Designing a minibinder against a Caulobacter DUF995 protein

The starting design is a 66-residue minibinder against a DUF995 domain-containing protein from an unclassified Caulobacter.

Target sequence: MICVAGPAAAQEQTPENAQKFVAQIAGLGQLVYAWRSTGSGGFEQGVYRDETGNQRYFDKAVAPLWDVSATGSCLTKFHYQRTTYGRTVGTADADGTIIWRNVAAVKAENAYVYVDESAGGYQLFHRFTLPNAALATRIAYAMEFLRVSCDATQGTGF

Starting design: DDDKMEIETLVDIEFDDGRRLVIIRTKYPYKEDDENMVLYRYFIKLYDKDGKILFEGKFDVIVKDN

Folding the sequences together gives this model.
């Protein structure tokens, strides 16, 4: 069980403190990252057809992200492992980002948090896996706070 | 107004066997510590002859905007 008393001890809910909470959980290795885009397979497997038309699968890297940092209140930067497919299966370190003002939805479901980015007709779907549903709910709350805060600061309107 | 996200198709080619390679780049300018920065995301998709995705990749690249 991960104690999350630190974020609860923060008395002010700010975008900066929401980013810090996400970074704290990631620093414990407890924020497992996967992604997909429009038209792809799933978060954990893609679909491949060989030259005879037989459907095959390949595993996507699903691993804890690290080095989470913030630029202002509206961009989160991190590193993650990307699966490489060549003569051997391996991984490579890669940069990842979330642009909070482009996030259309944040949803917790069990131990998963889904963050849906939409920009200019292209969609990027982030999934974070937490150790348990309670922590996932807290992370989703912080991420929703970031989304709403960044939407409001862009003056997007009603 | 201030929608700075740009999308560009860098590659869209069809191989002789019917496979198709598409590479899309998105461009997001932003500021960091008074420096102008650009976040590029590259989305790579390879399709079989029937339009099914064979491979999908994504890379984020951050550079200073000189």

The binder meets the target mainly through its strands. Its second strand lies against target Leu75, Ile99 and Tyr122, while its third presents Arg41 to target Thr97 and Glu117. Its fourth runs past target Tyr85, Trp35 and Arg82, with binder Glu56 and Asp60 hydrogen bonding to target Ser37 and Thr97, respectively. All structures and binding outcomes here are computed, and none has been measured.

1. How should the Y28L variant rank against the starting design? Prediction: Far below it. Tyr28, on the binder's second strand, rests against target Ile99 and hydrogen bonds to target Arg101. Leucine lacks both the ring and the hydroxyl, which may matter in this setting, but the variant cannot be placed reliably on the target, so the cause is uncertain.

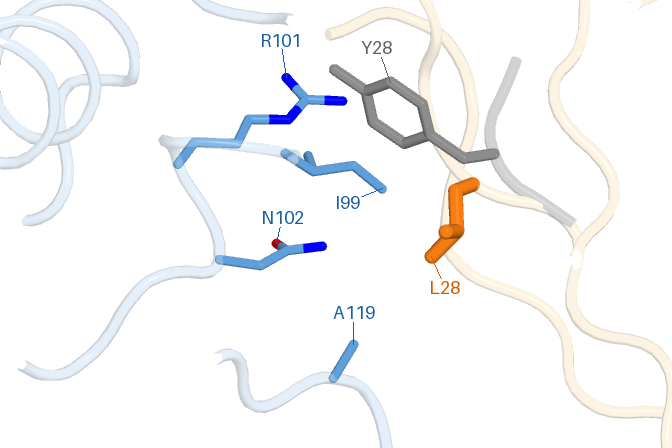
Y28L overlaid on the earlier design's pose, with the old side chain gray, the new one orange, and target Ile99, Arg101, Asn102 and Ala119 blue. In every panel, a dashed line is a polar contact in that particular model; a bond that most other predictions lack is treated as absent in the text.

2. What is the expected outcome of R41V with E56Y? Prediction: Binding is likely impaired relative to the starting design. Binder Arg41 hydrogen bonds to target Thr97, lies against Ile99 and Leu124, and forms a salt bridge with Glu117. Binder Glu56 touches target Trp35 and bonds to Ser37. Valine cannot supply arginine's polar contacts, and tyrosine is bulkier than glutamate, but with no dependable model of the complex, neither substitution can be singled out.

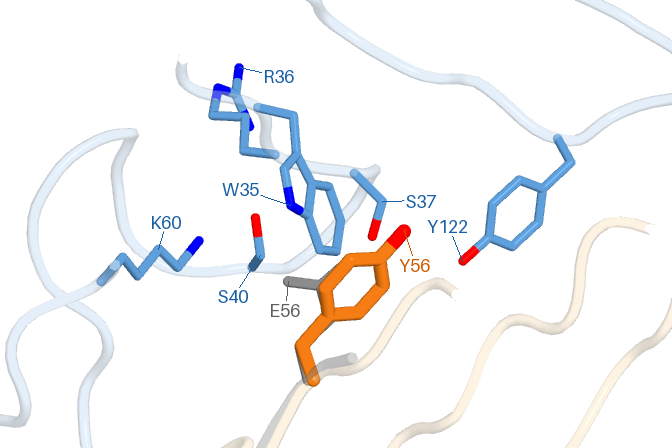
E56Y overlaid on the earlier design's pose, near target Trp35, Ser37 and Tyr122.

3. What happens to binding with K45R and G57D? Prediction: It improves greatly. On the binder's third strand, Lys45 bonds to the backbone of target Thr38, whereas Arg45 bonds to target Ser37 and leans on Tyr122. On the fourth, Gly57 only grazes target Trp35, whereas Asp57 forms a salt bridge with target Arg82 and contacts Tyr85. The new charge pair and arginine's reach may both contribute. This variant becomes the best design so far.

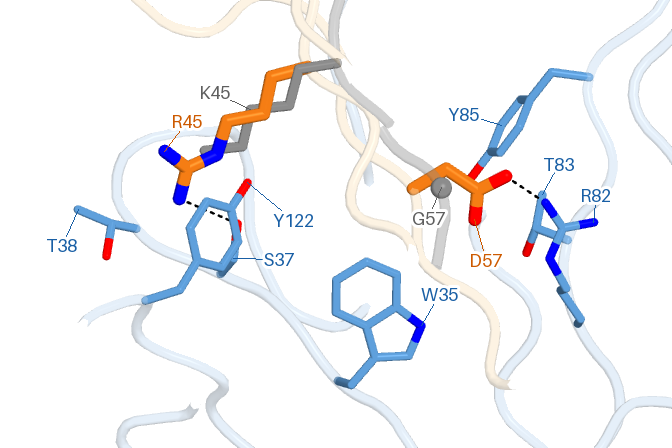
K45R and G57D with target Trp35, Ser37, Thr38, Arg82, Tyr85 and Tyr122.

4. Is D48N likely to harm binding? Prediction: No, it is likely neutral. Asp48, in a binder loop, makes only glancing contact with target Arg49, and Asn48 has no lasting partner. The negative charge appears to contribute little at this edge of the interface. The substitution is not kept.

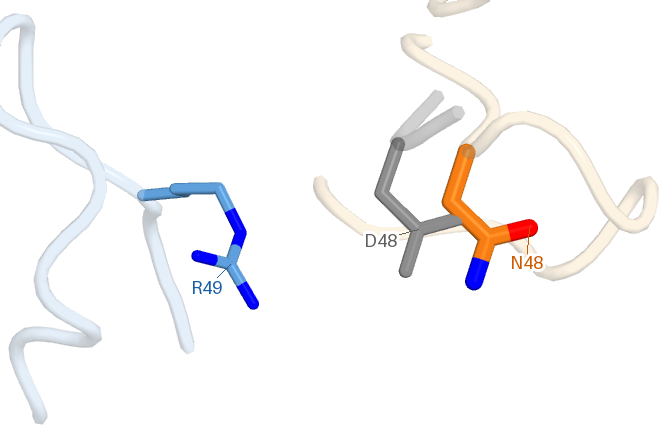
D48N beside target Arg49.

5. How should I24N rank against the best design so far? Prediction: About level with it. Ile24, on the binder's second strand, contacts target Tyr122, and the polar asparagine gives that up. Binder Arg45 also leaves this tyrosine, but binder Thr26 now touches it and Arg41 hydrogen bonds to it, which may offset the losses. The design retains Ile24.

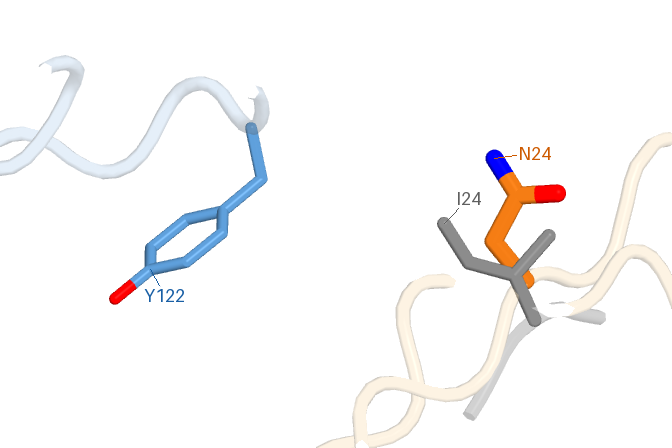
I24N beside target Tyr122.

6. What binding outcome is expected from Y28V? Prediction: Likely impaired relative to the best design so far. Binder Tyr28 sits against target Ile99, which the shorter valine scarcely reaches. The backbone hydrogen bond from binder Lys58 to target Arg82 also disappears. Position 28 seems to need enough length to cover this hydrophobic patch, and the tyrosine stays.

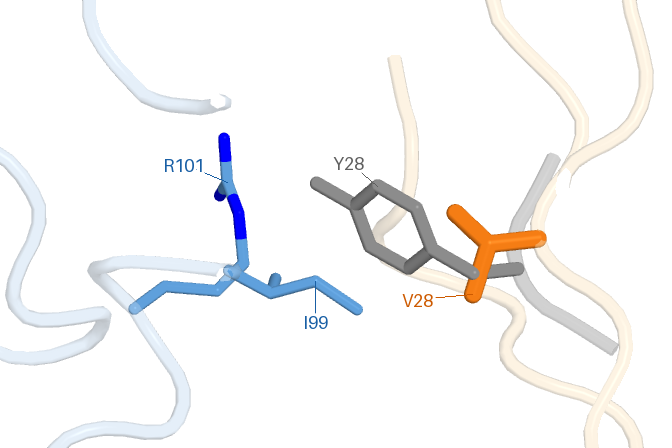
Y28V with target Ile99 and Arg101.

7. What happens to binding if we go with D60Y? Prediction: It gets much weaker. Asp60, on the binder's fourth strand, hydrogen bonds to both the backbone and side chain of target Thr97. Tyrosine spreads over target Lys77, Asp95, Gly96 and Thr97 without those bonds, and binder Glu32 loses its salt bridge to target Lys77. Broader contact apparently cannot replace these polar interactions, so Asp60 remains.

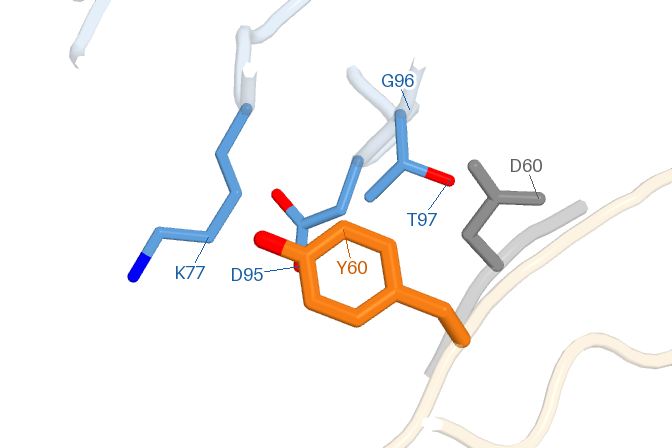
D60Y with target Lys77, Asp95, Gly96 and Thr97.

8. Is T26L likely to be harmful to binding? Prediction: No, it is likely beneficial. Thr26, on the binder's second strand, just brushes target Ala119, while leucine settles against target Ile99. Nearby, binder Tyr28 gains contact with target Leu75, and binder Ile7 with target Ala119. A longer, nonpolar side chain plausibly suits this hydrophobic surface. T26L is carried forward alongside K45R and G57D.

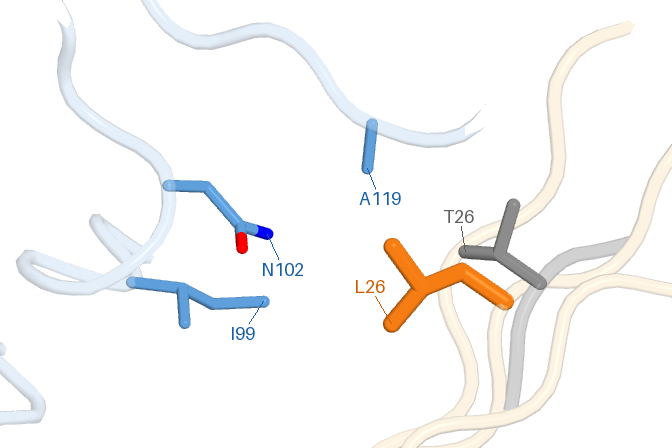
T26L with target Ile99, Asn102 and Ala119.

9. Where should the variant with D2H and Y30R rank? Prediction: Far below the best design so far. Asp2, in the binder's opening loop, forms a salt bridge with target Arg101, while histidine finds no steady partner. Second-strand Tyr30 covers target Thr71 and Leu75, while arginine meets target Phe158 instead. The binder shifts, and its Leu26 leaves target Ile99. Losing either the charge pair or the aromatic contact could be responsible, and neither substitution is kept.

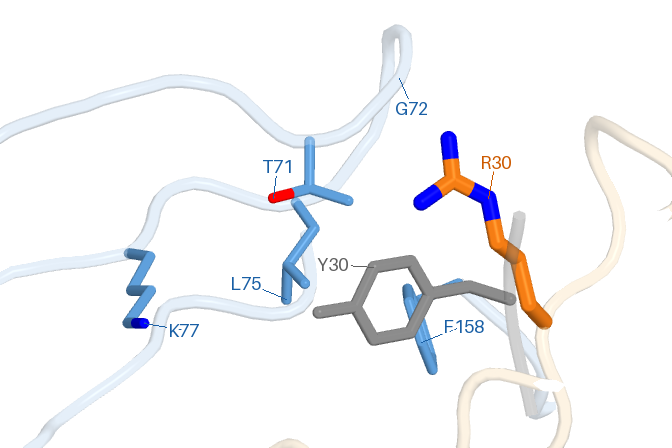
Y30R with target Thr71, Leu75, Lys77 and Phe158.

10. What is the expected outcome of I62H? Prediction: Binding is likely comparable to that of the best design so far. Ile62, on the binder's fourth strand, lies against target Lys77. Histidine preserves that contact and adds a hydrogen bond to target Thr97, but binder Arg41 loses its own bond to that side chain. The gain and loss may cancel, and Ile62 stays.

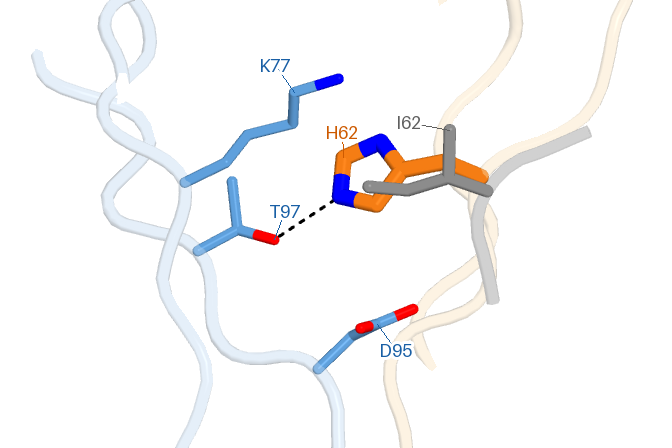
I62H with target Lys77, Asp95 and Thr97.

11. What happens to binding with I53L and D60N? Prediction: It weakens sharply. At binder loop position 53, either side chain touches target Gly39. Binder Asn60 still bonds to the side chain of target Thr97, but its backbone partner becomes target Asp95 in place of Thr97. Binder Lys58 and Phe59 also lose contacts with target Arg82. Replacing a carboxylate with a neutral amide looks the likelier cause, though the pairing leaves this unproven. Both are set aside.

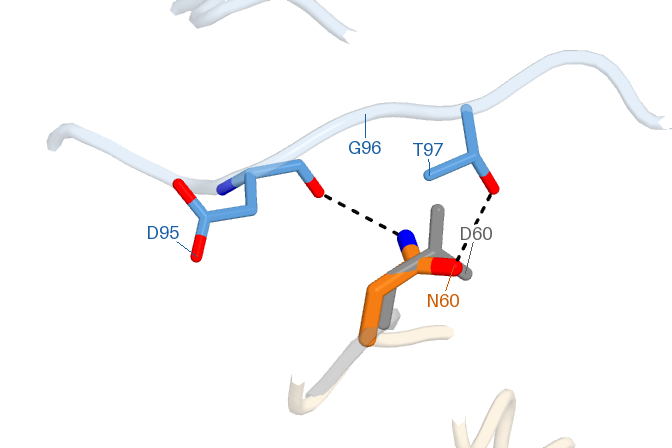
D60N with target Asp95, Gly96 and Thr97.

12. Is K58P likely to harm binding? Prediction: No, it likely helps. Lys58, on the binder's fourth strand, contacts target Trp35 and Leu124 and hydrogen bonds to Tyr80. Proline gives up that bond but keeps the nonpolar contacts and a backbone bond to target Arg82, and it also touches target Ser37. Binder Glu56 gains bonds to the backbone of target Thr38 and Gly39, although binder Leu26 loses target Ile99. Proline often disrupts strands, but here its rigid ring may favor a shape that fits the target's loop. K58P joins the best design so far.

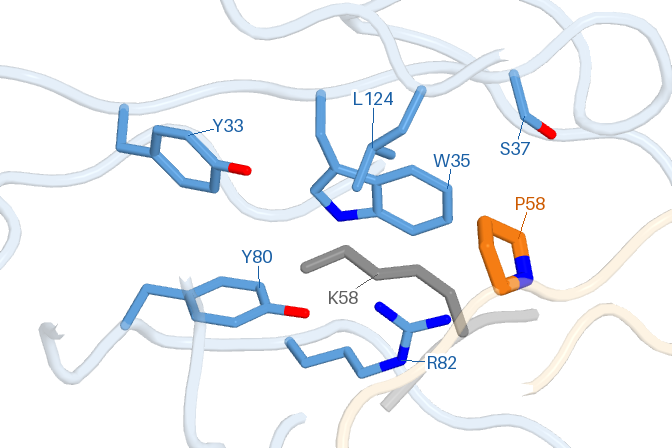
K58P with target Trp35, Ser37, Tyr80, Arg82 and Leu124.

13. How should I53L with E56N rank against the best design so far? Prediction: Below it. Binder Leu53 keeps isoleucine's contact with target Gly39 and adds Thr38. Binder Asn56 bonds to target Ser37 and Thr38 as glutamate does, but loses its hold on Gly39. The longer, charged glutamate may span this loop better, although the effect of I53L cannot be separated out. Neither is adopted.

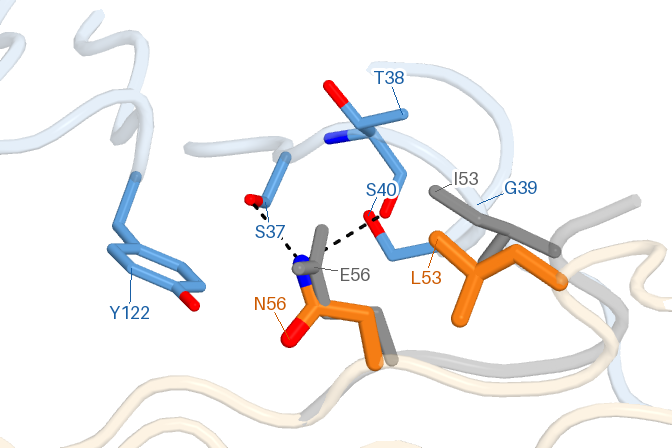
E56N and I53L with target Ser37, Thr38, Gly39 and Ser40.

14. What binding outcome is expected from L39H with F43W? Prediction: Likely much impaired relative to the best design so far. Both lie on the binder's third strand. His39 keeps leucine's contacts with target Thr97 and Ile99 and adds a hydrogen bond to Thr97, while binder Asp60 loses its bond to that side chain. Binder Trp43 keeps phenylalanine's contact with target Tyr122 but not Gln123. Competition for the threonine or a poorly fitting larger ring could explain the drop, and both substitutions are left behind.

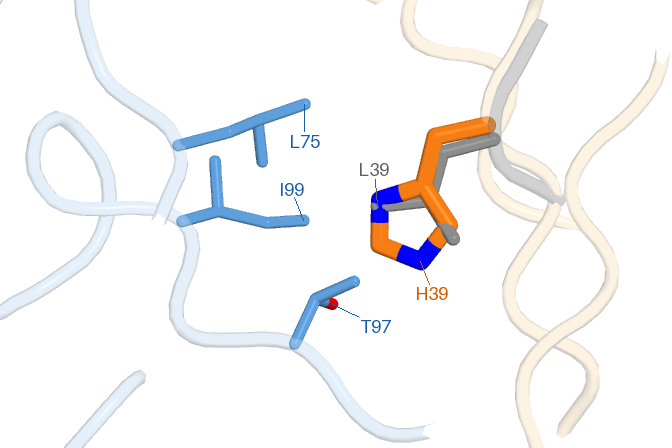
L39H with target Leu75, Thr97 and Ile99.

15. What happens to binding if we go with D60W? Prediction: It becomes far weaker. Tryptophan touches target Tyr80, Asp95, Gly96, Thr97 and Leu124 and bonds to the Asp95 backbone, but aspartate's hydrogen bonds to target Thr97 are gone. The tyrosine, asparagine and tryptophan variants all lose the bond to that residue's backbone, suggesting that a compact carboxylate fits it especially well. The binder keeps Asp60.

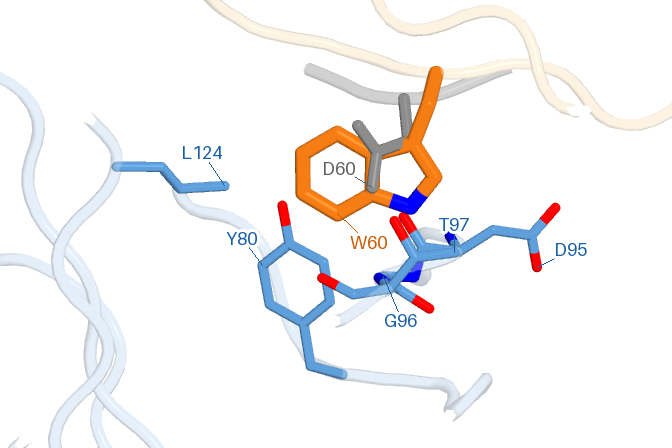
D60W with target Tyr80, Asp95, Gly96, Thr97 and Leu124.

16. Is Y28L likely to be harmful when made in the best design so far? Prediction: No, it is likely neutral. Binder Tyr28 contacts target Leu75 and Ile99, and leucine retains the latter, while binder Asp57 regains target Tyr85. The same substitution fares far worse in the starting design, where the tyrosine also bonds to target Arg101. That bond is already absent here, and the intervening substitutions may reduce reliance on the ring, though the contacts do not settle this. Tyr28 stays.

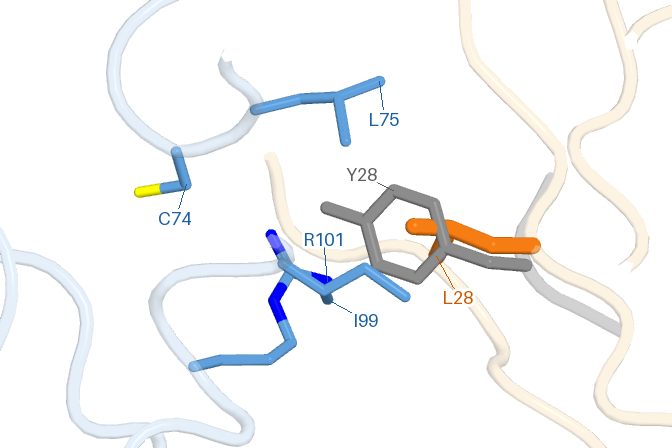
Y28L with target Cys74, Leu75, Ile99 and Arg101.

17. Where should the variant with I24F and F55I rank? Prediction: Far below the best design so far. Binder Phe24 loses isoleucine's contact with target Tyr122. On the binder's fourth strand, Phe55 nestles against target Tyr48 and Tyr85, whereas isoleucine touches target Gly39 instead. Since I24N loses the same Tyr122 contact at no evident cost, the broken aromatic cluster is a plausible cause, but extra bulk at position 24 could also matter. Neither is kept.

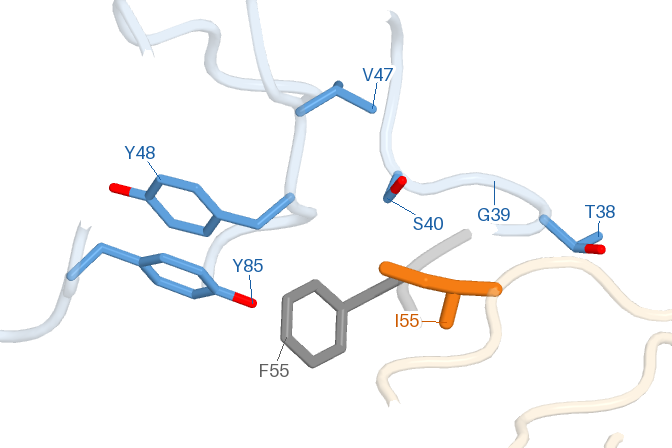
F55I with target Gly39, Val47, Tyr48 and Tyr85.

The best design overall is variant 12, which carries T26L, K45R, G57D and K58P. It is predicted to bind far better than the starting design, with a confidently modelled interface.

Final design: DDDKMEIETLVDIEFDDGRRLVIIRLKYPYKEDDENMVLYRYFIRLYDKDGKILFEDPFDVIVKDN

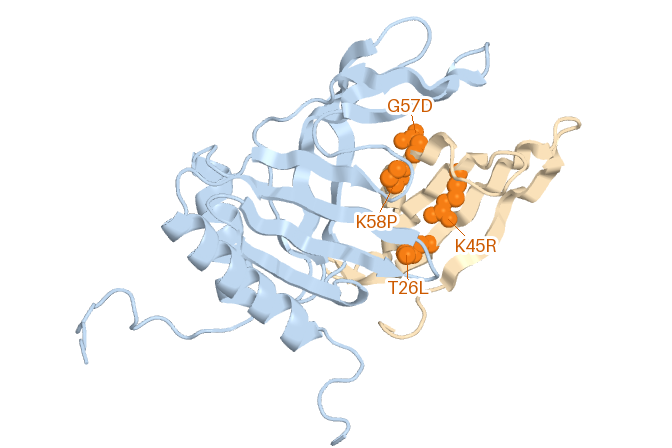
The whole final complex, with the target pale blue, the binder pale orange and the side chains that differ from the start as orange spheres.

The predictions favor a binder whose fourth strand offers well-placed acidic side chains: Asp60 for target Thr97, Asp57 for target Arg82, and Glu56 for target Ser37 through Gly39. They also favor proline at binder position 58, against target Trp35 and Leu124, and an aromatic ring at 55, against target Tyr48 and Tyr85. On the third strand, binder Arg41 pairs with target Glu117, while binder Phe43 and Arg45 meet target Tyr122. The target surface around Leu75 and Ile99 appears to suit substantial hydrophobic side chains at binder positions 26, 28, 30 and 39. Among these preferences, only those at 26, 28, 58 and 60 rest on single substitutions.

The predictions argue against bulky aromatics at binder position 60 and a side chain as short as valine at 28. More tentatively, they discourage amides at 56 or 60, arginine at 30 and histidine at 39. Binder positions 24, 48 and 62 tolerate the polar replacements tried, but added contact is no predicted bargain when it displaces the bonds between binder Asp60 and target Thr97.